The binder covers a patch of ribosomal RNA large subunit methyltransferase H, from Desulfurobacteriaceae, made of two short strands, neighbouring loops and parts of two helices. It is a nanobody (VHH), numbered sequentially along its chain.

Target sequence: MKIRIVAVGKISTILKEAQEHYLQKLRILEIVEVKKQRTKEDEGKKLLEKAKGYIVALDERGREMTSKEFASFLQKHPFITFIIGGADGLSEEVREKSNFLLSLSKFTLQHDIARIVLLEQIYRADQIIKGTPYHRD

Starting nanobody: QVQLVESGGGLVQPGGSLRLSCAASGFTFRLYIMNWYRQVPGQGLEWVTSITRKGNTHYADSVKGRFTVSRDNPKSTVSLQMNSLKPEDTGVYYCMAINLAEGNTEHWGQGTQVTVSS

Predicted structure:
């Protein structure tokens, strides 16, 4: 199982240590950052250039999952790319070329916060797959 | 009412080819992303390939260059051409349709067996 996160821009300084905490625990995961663009359409093209395998775009209108459902979802896909849009959201081209839309919350999340939430959920799913006591029902 | 029916599975020698077909009914086929998954003995269910509404294709690394997915919207079918088959490709192949516009509504077929063996 390999996971790529493709996101717009560098994570904020305040959240950098949180990101590194998960990256140290998740050798199966890499983060690829693309430069912010003037339009979400141009950002979408940059995001898609870096996407490989099964493409999951983070979208608040996407499907929500429990942590156990997310663990099962990850196990089905040997290589997943998660796409996190910038401040202006995802372009229609990103949605059209994605295989799945995932919602992390009914709340609107700032894109850097969404990245940290996604990292936590990936770590939790990895622990569920490994059978550790990290996840409790 | 909704049906996905896979066909074209069988026994083939390593290096051989098979063409799977999936016939869909009971939903608006052109609005769905079509997928192939396989149940591999001892490994569970595994994504193989997808084809979007507009024909963009994605492949698992294990099949890229060997498998080709295609769709025929007028006939409501998706096909999987499998070339250079290996024993590791053995499994039950499932067709799955997903509609992203309606909360990722999923429909699954019953599967067709592919066996790659001497």
């Amino acid at each position: 199982m390999k996971i790529r996160i493709v996101a717009v821009g560098k994570i904020s300084t305040i959240l950098k240590e949180a990101q590194e905490h998960y990256l140290q625990k998740l050798r199966i995961l890499e983060i690829v950052e693309v430069k912010k663009q003037r339009t979400k359409e141009d950002e979408g093209k940059k995001l898609l250039e870096k996407a490989k395998g099964y493409i999951v775009a983070l979208d608040e209108r996407g499907r929500e999952m429990t942590s156990k459902e997310f663990a099962s979802f990850l196990q089905k896909h040997p290589f997943i790319t998660f796409i996190i849009g910038g401040a202006d959201g995802l372009s229609e081209e990103v949605r059209e070329k994605s295989n799945f839309l995932l919602s992390l919350s009914k709340f609107t999340l700032q894109h850097d916060i969404a990245r940290i939430v996604l990292l936590e959920q990936i770590y939790r799913a990895d622990q569920i797959i490994k059978g550790t006591p990290y996840h409790r029902d | 009412q909704v049906q996905l029916v896979e066909s074209g599975g069988g026994l083939v020698q390593p290096g051989g080819s098979l063409r799977l077909s999936c016939a869909a009914s009971g939903f608006t086929f052109r609005l769905y992303i079509m997928n192939w998954y396989r149940q591999v003995p001892g490994q569970g269910l595994e994504w193989v390939t997808s084809i979007t509404r507009k024909g963009n294709t994605h492949y698992a690394d294990s099949v890229k260059g060997r498998f080709t997915v295609s769709r025929d919207n007028p006939k409501s079918t998706v096909s999987l051409q499998m070339n250079s088959l290996k024993p590791e490709d053995t499994g039950v192949y499932y067709c799955m349709a997903i509609n992203l516009a309606e909360g990722n509504t999923e429909h699954w077929g019953q599967g067709t067996q592919v066996t790659v063996s001497s």

Framework residues Tyr37, Leu45 and Trp47 lie against the target around Lys76 and His77. CDR2 faces target Glu96, Lys97 and Asn99, while CDR3 covers target Phe100 and Leu101 and reaches Arg63.

All structures and effects here come from comparing computed models, not from measurement. Each candidate is built on and judged against the reference, the best design up to that point. Edits always refer to the binder.

## Candidate 1

The edit is p.Lys54Leu, in CDR2, where the lysine rests against target Glu96. Bottom line: predicted binding is about the same, and the reference stays.

Leucine also rests on Glu96, though binder Thr52 loses contact with target Lys97. The lysine's charge seems to contribute little here.

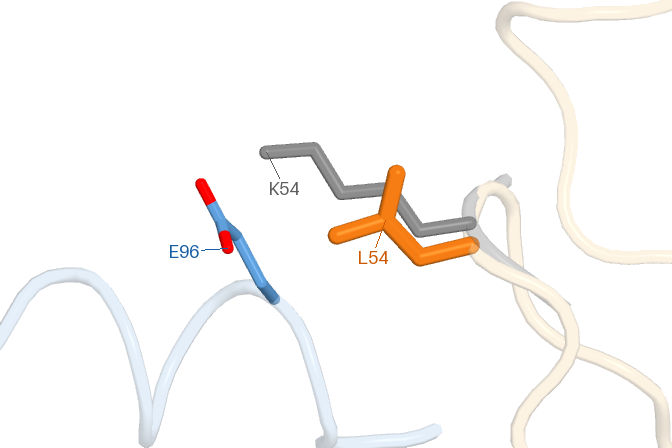
Close-up of p.Lys54Leu by target Glu96, with the old side chain gray, the new one orange and target residues blue. In every panel, a dashed line is a polar contact in that particular model; the text counts only contacts that most of the models share.

## Candidate 2

This candidate carries p.Ile33Ser + p.Thr52Tyr + p.Gly103Asp + p.Asn104Gln. Ile33 (CDR1) contacts target Asn99, and Thr52 (CDR2) target Lys97. In CDR3, Gly103 grazes target Arg63, while Asn104 touches target Arg63 and Phe100 and hydrogen-bonds to the Leu101 backbone. The predicted effect on binding, judged against the reference, is a reduction, so the edits are dropped.

Tyr52 and Gln104 add hydrogen bonds, and new salt bridges appear elsewhere. However, target Asn99 loses its packing from binder positions 33 and 100 and its bond to His58. Uncovering it may outweigh the gains.

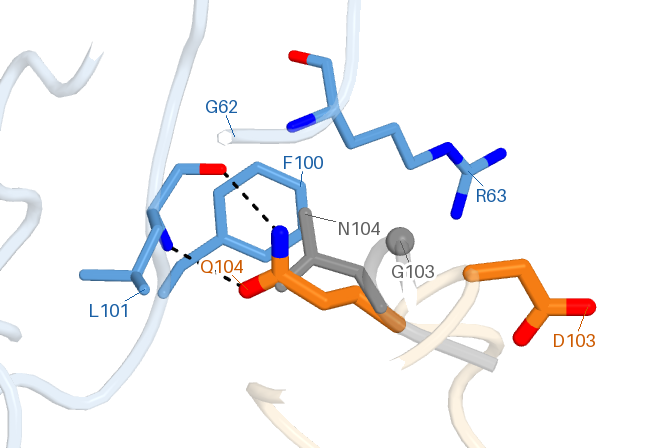
Close-up of p.Asn104Gln and p.Gly103Asp with target Gly62, Arg63, Phe100 and Leu101.

## Candidate 3

The edits are p.Ile33Val + p.Asn35Asp + p.Thr52Trp + p.Leu100Ile. Ile33 and Thr52 touch target Asn99 and Lys97 respectively, Asn35 (CDR1) skims target Tyr54, and Leu100 (CDR3) lies across target Asn99, Phe100 and Leu101. Modelled affinity for the target worsens sharply, and none is kept.

Trp52 bonds to the target backbone at Glu96 and Ser98, but Val33 has no stable contact, Ile100 misses target Phe100, and binder Asn56 and His58 lose contacts. The bulky indole may disturb its CDR2 neighbours, although no single edit can be blamed.

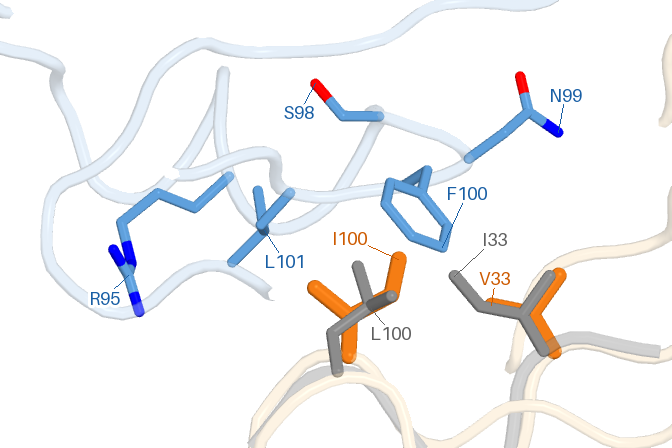
Close-up of p.Leu100Ile and p.Ile33Val with target Arg95 and Ser98 to Leu101.

## Candidate 4

In p.Gly103Leu, leucine replaces the CDR3 glycine that grazes target Arg63. Predicted affinity turns out far lower, and glycine stays.

The model cannot place this binder reliably. The loop may lack room for a bulky side chain or rely on glycine's backbone freedom.

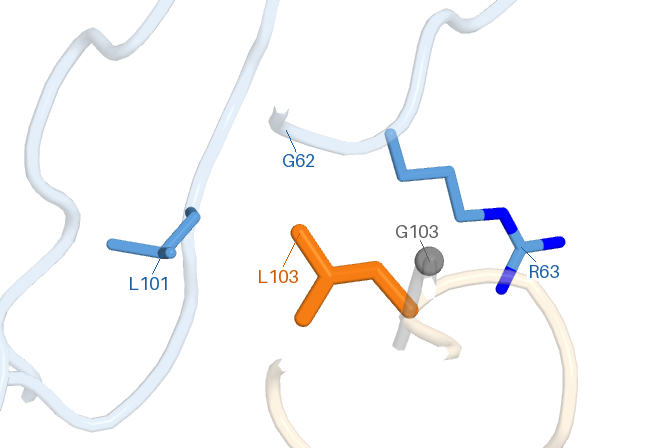
Close-up of p.Gly103Leu, laid onto the reference pose, with target Gly62, Arg63 and Leu101.

## Candidate 5

The edit p.Asn56Tyr changes a CDR2 residue lying against target Lys97. The bottom line is improved predicted binding, and this becomes the reference.

Tyrosine keeps the same partner, and its ring plausibly offers a broader surface to the lysine's long hydrocarbon stem. The gain comes even though binder His58 loses its bond to target Asn99 and Asn104 lets go of target Phe100 and Leu101.

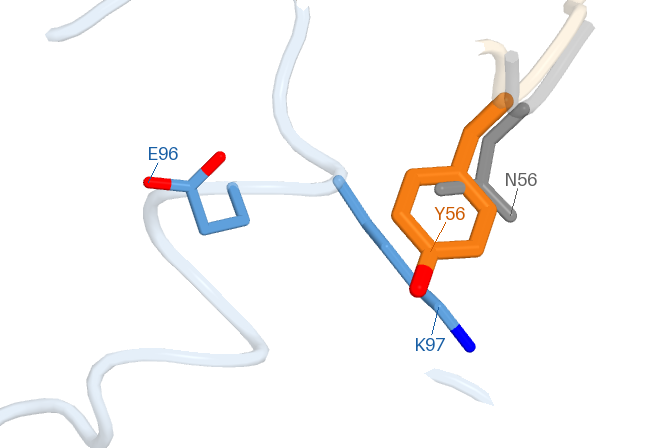
Close-up of p.Asn56Tyr with target Glu96 and Lys97.

## Candidate 6

Here p.Ser50Asn replaces a CDR2 serine that now hydrogen-bonds to target Asn99. Against the reference, the computed effect on binding is a large reduction, so serine is retained.

Asparagine makes the same bond, and binder Asn104 regains its lost contacts. The contacts do not explain the drop; the larger side chain may fit poorly.

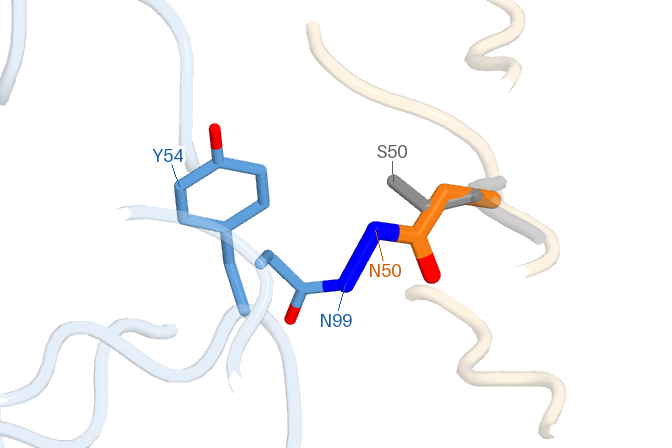
Close-up of p.Ser50Asn with target Tyr54 and Asn99.

## Candidate 7

This candidate combines p.Ser50Gly + p.Tyr56Glu + p.Tyr59Phe + p.Leu100Tyr. On the target, Ser50 bonds to Asn99, Tyr56 covers Lys97, Tyr59 (CDR2) brushes Gly53, and Leu100 rests on Phe100 and Leu101. Expected affinity is much worsened, and the set is discarded.

No dependable complex emerges. Removing both the serine hydroxyl and the ring at 56 could be costly, but the four effects cannot be separated.

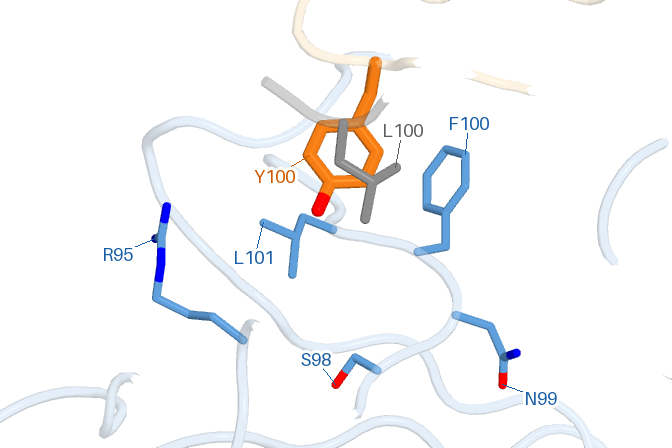
Close-up of p.Leu100Tyr with target Arg95 and Ser98 to Leu101.

## Candidate 8

The edits are p.Arg53Tyr + p.Tyr56Pro + p.Tyr59Trp + p.Leu100Phe. Arg53 (CDR2) forms a salt bridge with target Glu96, and the other three sit as just described. Modelled affinity comes out far lower, leaving the reference unchanged.

The binder's placement is again uncertain. Tyrosine cannot replace the arginine's charge, and proline may distort CDR2, though neither is tested alone.

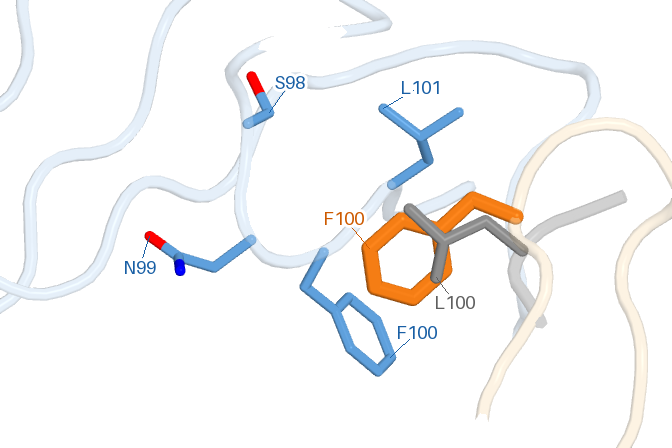
Close-up of p.Leu100Phe with target Ser98 to Leu101.

## Candidate 9

The edit is p.His58Asn, in CDR2. The histidine touches target Ile55 and Asn99 and bonds to the Lys97 backbone. In short, predicted binding improves, and this is the new reference.

Asn58 hydrogen-bonds to target Asn99 and the Gly53 backbone, while binder Ser50 gives up its bond to Asn99. A compact amide, able to both donate and accept, seems to suit this polar spot better than a ring.

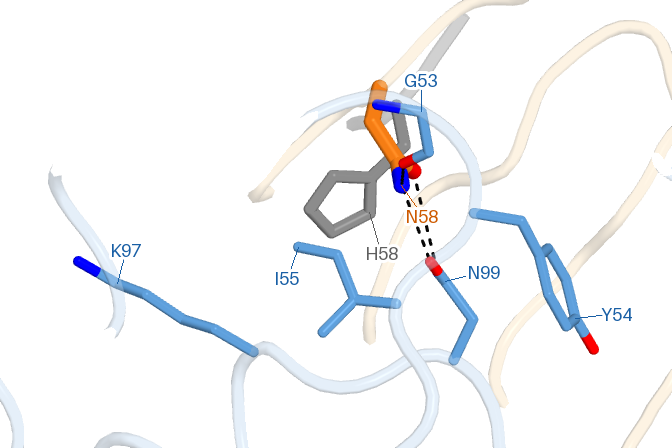
Close-up of p.His58Asn with target Gly53, Tyr54, Ile55, Lys97 and Asn99.

## Candidate 10

With p.Leu100Trp, tryptophan replaces the leucine spanning target Asn99, Phe100 and Leu101. The predicted effect relative to the reference is weaker binding, so leucine stays.

The indole keeps target Phe100 and Leu101 but trades Asn99 for Arg63. Extra bulk alone does not appear to help here.

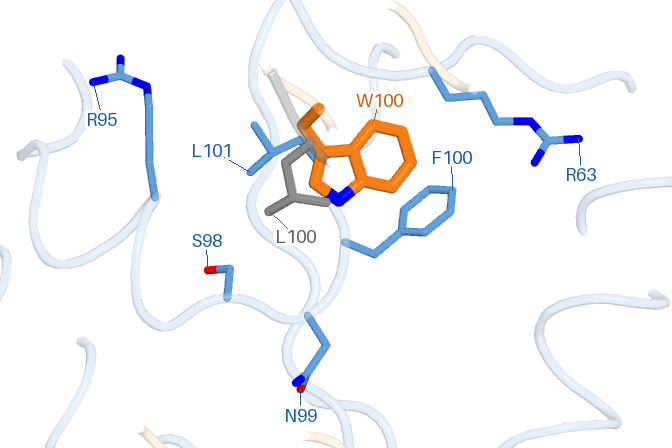
Close-up of p.Leu100Trp with target Arg63, Arg95 and Ser98 to Leu101.

## Candidate 11

This candidate carries p.Ile33Val + p.Asn99Pro + p.Leu100Tyr + p.Glu102Pro. Ile33 touches target Asn99, Leu100 spans target Asn99 to Leu101, and the binder's Asn99 and Glu102 (CDR3) have no lasting contacts. Computed affinity improves, and all four edits enter the reference.

Tyr100 hydrogen-bonds to the target backbone at Arg95, Glu96 and Ser98 while resting on Leu101. Val33 and both prolines make only glancing contact. Binder Thr52 gains a bond to the target Glu96 backbone and Ile98 reaches target Arg63, which loses its salt bridge to binder Glu106. The hydroxyl may anchor a loop stiffened by the prolines, but credit belongs to the set: the same tyrosine does not rescue candidate 7.

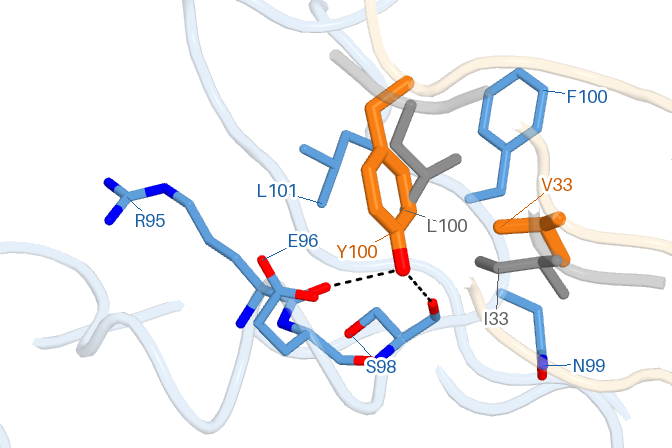
Close-up of p.Leu100Tyr and p.Ile33Val with target Arg95, Glu96 and Ser98 to Leu101.

## Candidate 12

The edits are p.Thr52Pro + p.Asn58Pro + p.Tyr59Lys + p.Tyr100Phe. On the target, Thr52 bonds to the Glu96 backbone and touches Lys97, Asn58 bonds to Asn99, Tyr59 brushes Gly53, and Tyr100 holds the backbone around Glu96. Predicted affinity proves far lower, and nothing is carried forward.

The model finds no convincing arrangement. Three hydrogen-bonding side chains vanish at once, and two prolines may deform CDR2.

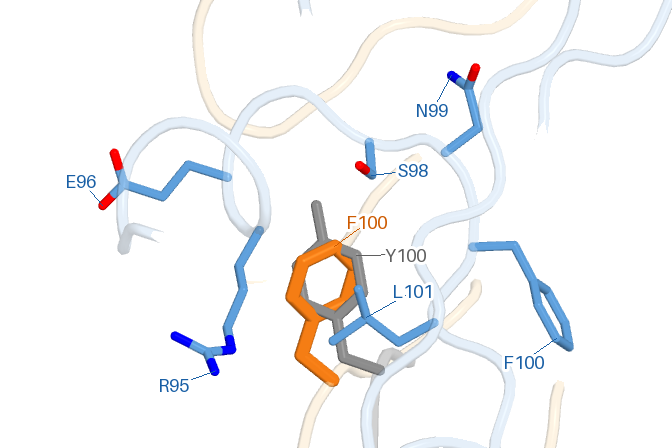
Close-up of p.Tyr100Phe with target Arg95, Glu96 and Ser98 to Leu101.

## Candidate 13

This set is p.Leu31Asp + p.Pro99Tyr + p.Tyr100Leu + p.Ala101Ser. Leu31 (CDR1) has no stable contact, Pro99 skims target Arg63, Tyr100 bonds to the target backbone, and the Ala101 backbone (CDR3) bonds to target Arg63. The bottom line is poorer predicted binding, and the reference holds.

Leu100 returns to target Asn99, Phe100 and Leu101 without the tyrosine's bonds. Binder positions 101 and 104 lose their backbone bonds to target Arg63, and the restored salt bridge from Glu106 apparently cannot compensate.

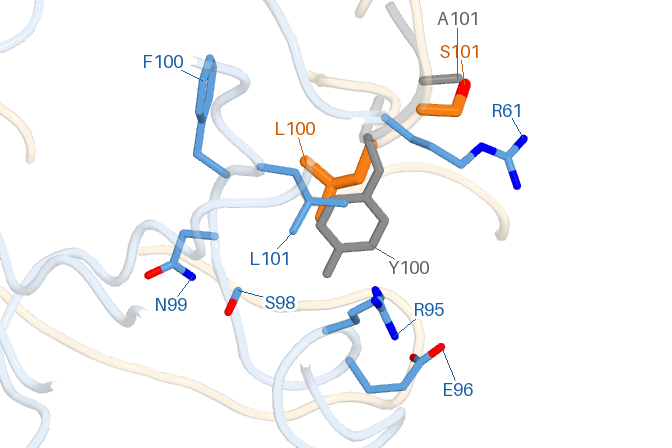
Close-up of p.Tyr100Leu and p.Ala101Ser with target Arg61, Arg95, Glu96 and Ser98 to Leu101.

## Candidate 14

The edits are p.Tyr56Lys + p.Asn58Thr + p.Tyr100Leu + p.Ala101Trp. The old residues engage, in order, target Lys97, Asn99, the backbone around Glu96, and Arg63. The modelled effect on binding is a steep reduction, so the set is dropped.

Thr58 still bonds to target Asn99, and Trp101 spreads over target Asp59, Arg61, Arg95 and Leu101. Yet the hydrogen bonds from binder positions 52, 100 and 101 disappear, and Lys56 puts a positive charge against target Lys97. Both changes plausibly hurt.

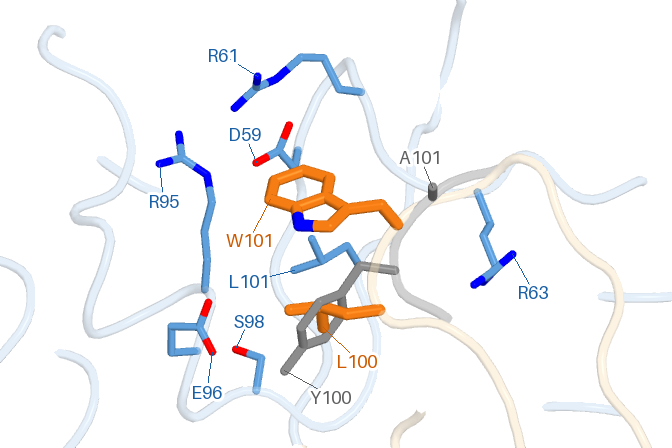
Close-up of p.Tyr100Leu and p.Ala101Trp with target Asp59, Arg61, Arg63, Arg95, Glu96, Ser98 and Leu101.

## Candidate 15

The edit p.Ile98Trp enlarges a CDR3 residue nestled against target Arg63 and Phe100. Expected affinity worsens greatly, and isoleucine stays.

Tryptophan touches the same pair, but binder Arg53 loses its salt bridge to target Glu96 and Ala101 its bond to target Arg63. Losses in two loops suggest that the ring nudges the binder out of position.

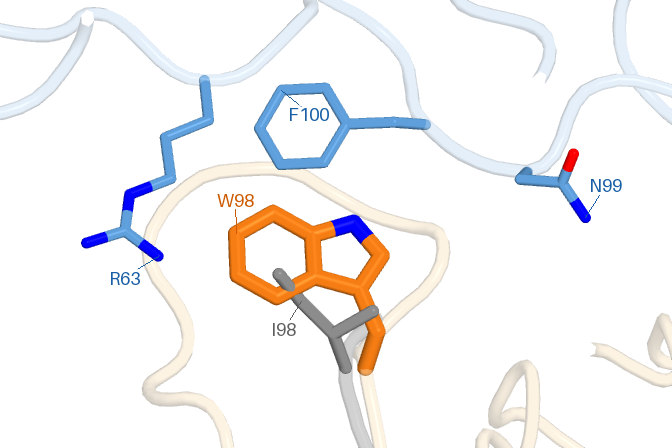
Close-up of p.Ile98Trp with target Arg63, Asn99 and Phe100.

## Candidate 16

This candidate combines p.Arg53His + p.Tyr56Phe + p.Ala101Trp + p.Pro102Leu. On the target, Arg53 pairs with Glu96, Tyr56 covers Lys97, Ala101 bonds to Arg63, and Pro102 skims Arg61 to Arg63. Predicted affinity ends up far lower, and the reference stands.

Phe56 still covers target Lys97, but His53 meets Glu96 without a salt bridge, and Trp101 and Leu102 hardly reach the target. Binder Tyr100 also loses its bond to target Ser98. These polar losses probably contribute together.

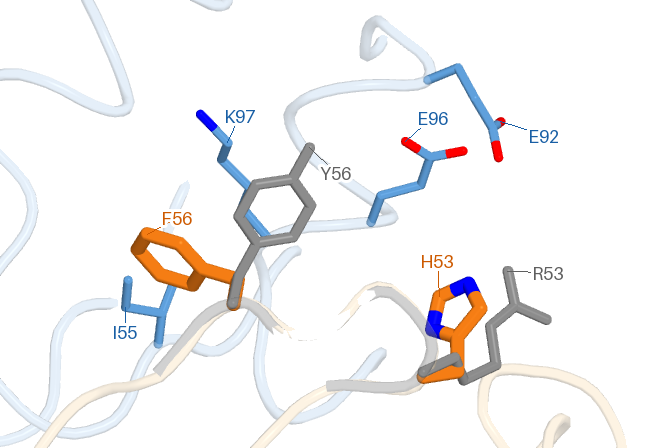
Close-up of p.Tyr56Phe and p.Arg53His with target Ile55, Glu92, Glu96 and Lys97.

## The resulting design

Candidate 11 is the best overall, carrying p.Ile33Val + p.Asn56Tyr + p.His58Asn + p.Asn99Pro + p.Leu100Tyr + p.Glu102Pro. It is predicted to bind far better than the start, with a confidently modelled interface.

Final sequence: QVQLVESGGGLVQPGGSLRLSCAASGFTFRLYVMNWYRQVPGQGLEWVTSITRKGYTNYADSVKGRFTVSRDNPKSTVSLQMNSLKPEDTGVYYCMAIPYAPGNTEHWGQGTQVTVSS

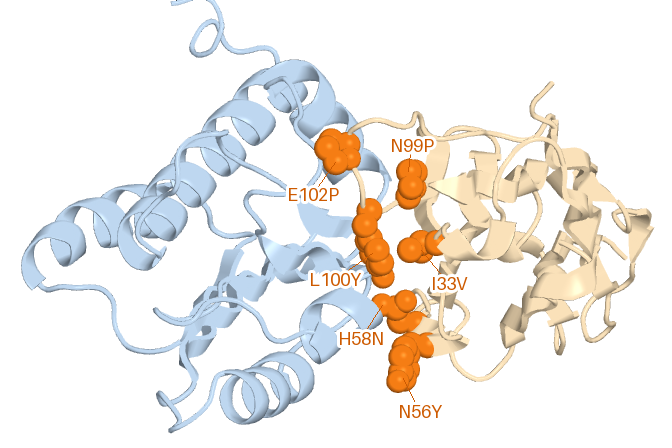
The whole final complex, target pale blue and binder pale orange, with side chains that differ from the start as orange spheres.

## What this target wants

The predictions favor a CDR2 with tyrosine at 56 against target Lys97 and asparagine at 58 bonded to target Asn99, each supported by a single edit. Serine at 50 is preferred to asparagine, and Arg53 supplies the salt bridge to target Glu96, while position 54 tolerates leucine.

In CDR3, they favor isoleucine at 98 on target Arg63 and Phe100, and tyrosine at 100 reaching the target backbone at Arg95, Glu96 and Ser98. That tyrosine succeeds only as part of a set with Val33, Pro99 and Pro102. The backbones of binder Ala101 and Asn104 hold target Arg63. Framework Tyr37, Leu45 and Trp47 grip the region around target Lys76, and Asp61 pairs with target Lys52, though none of these four is varied.

The predictions disfavor tryptophan at 98 or 100 and leucine at 103. Less conclusively, since they appear only in combinations, they also disfavor prolines in CDR2, large rings at 52 or 101, and loss of Arg53. Well-fitted side chains and preserved hydrogen bonds appear to matter more than added bulk.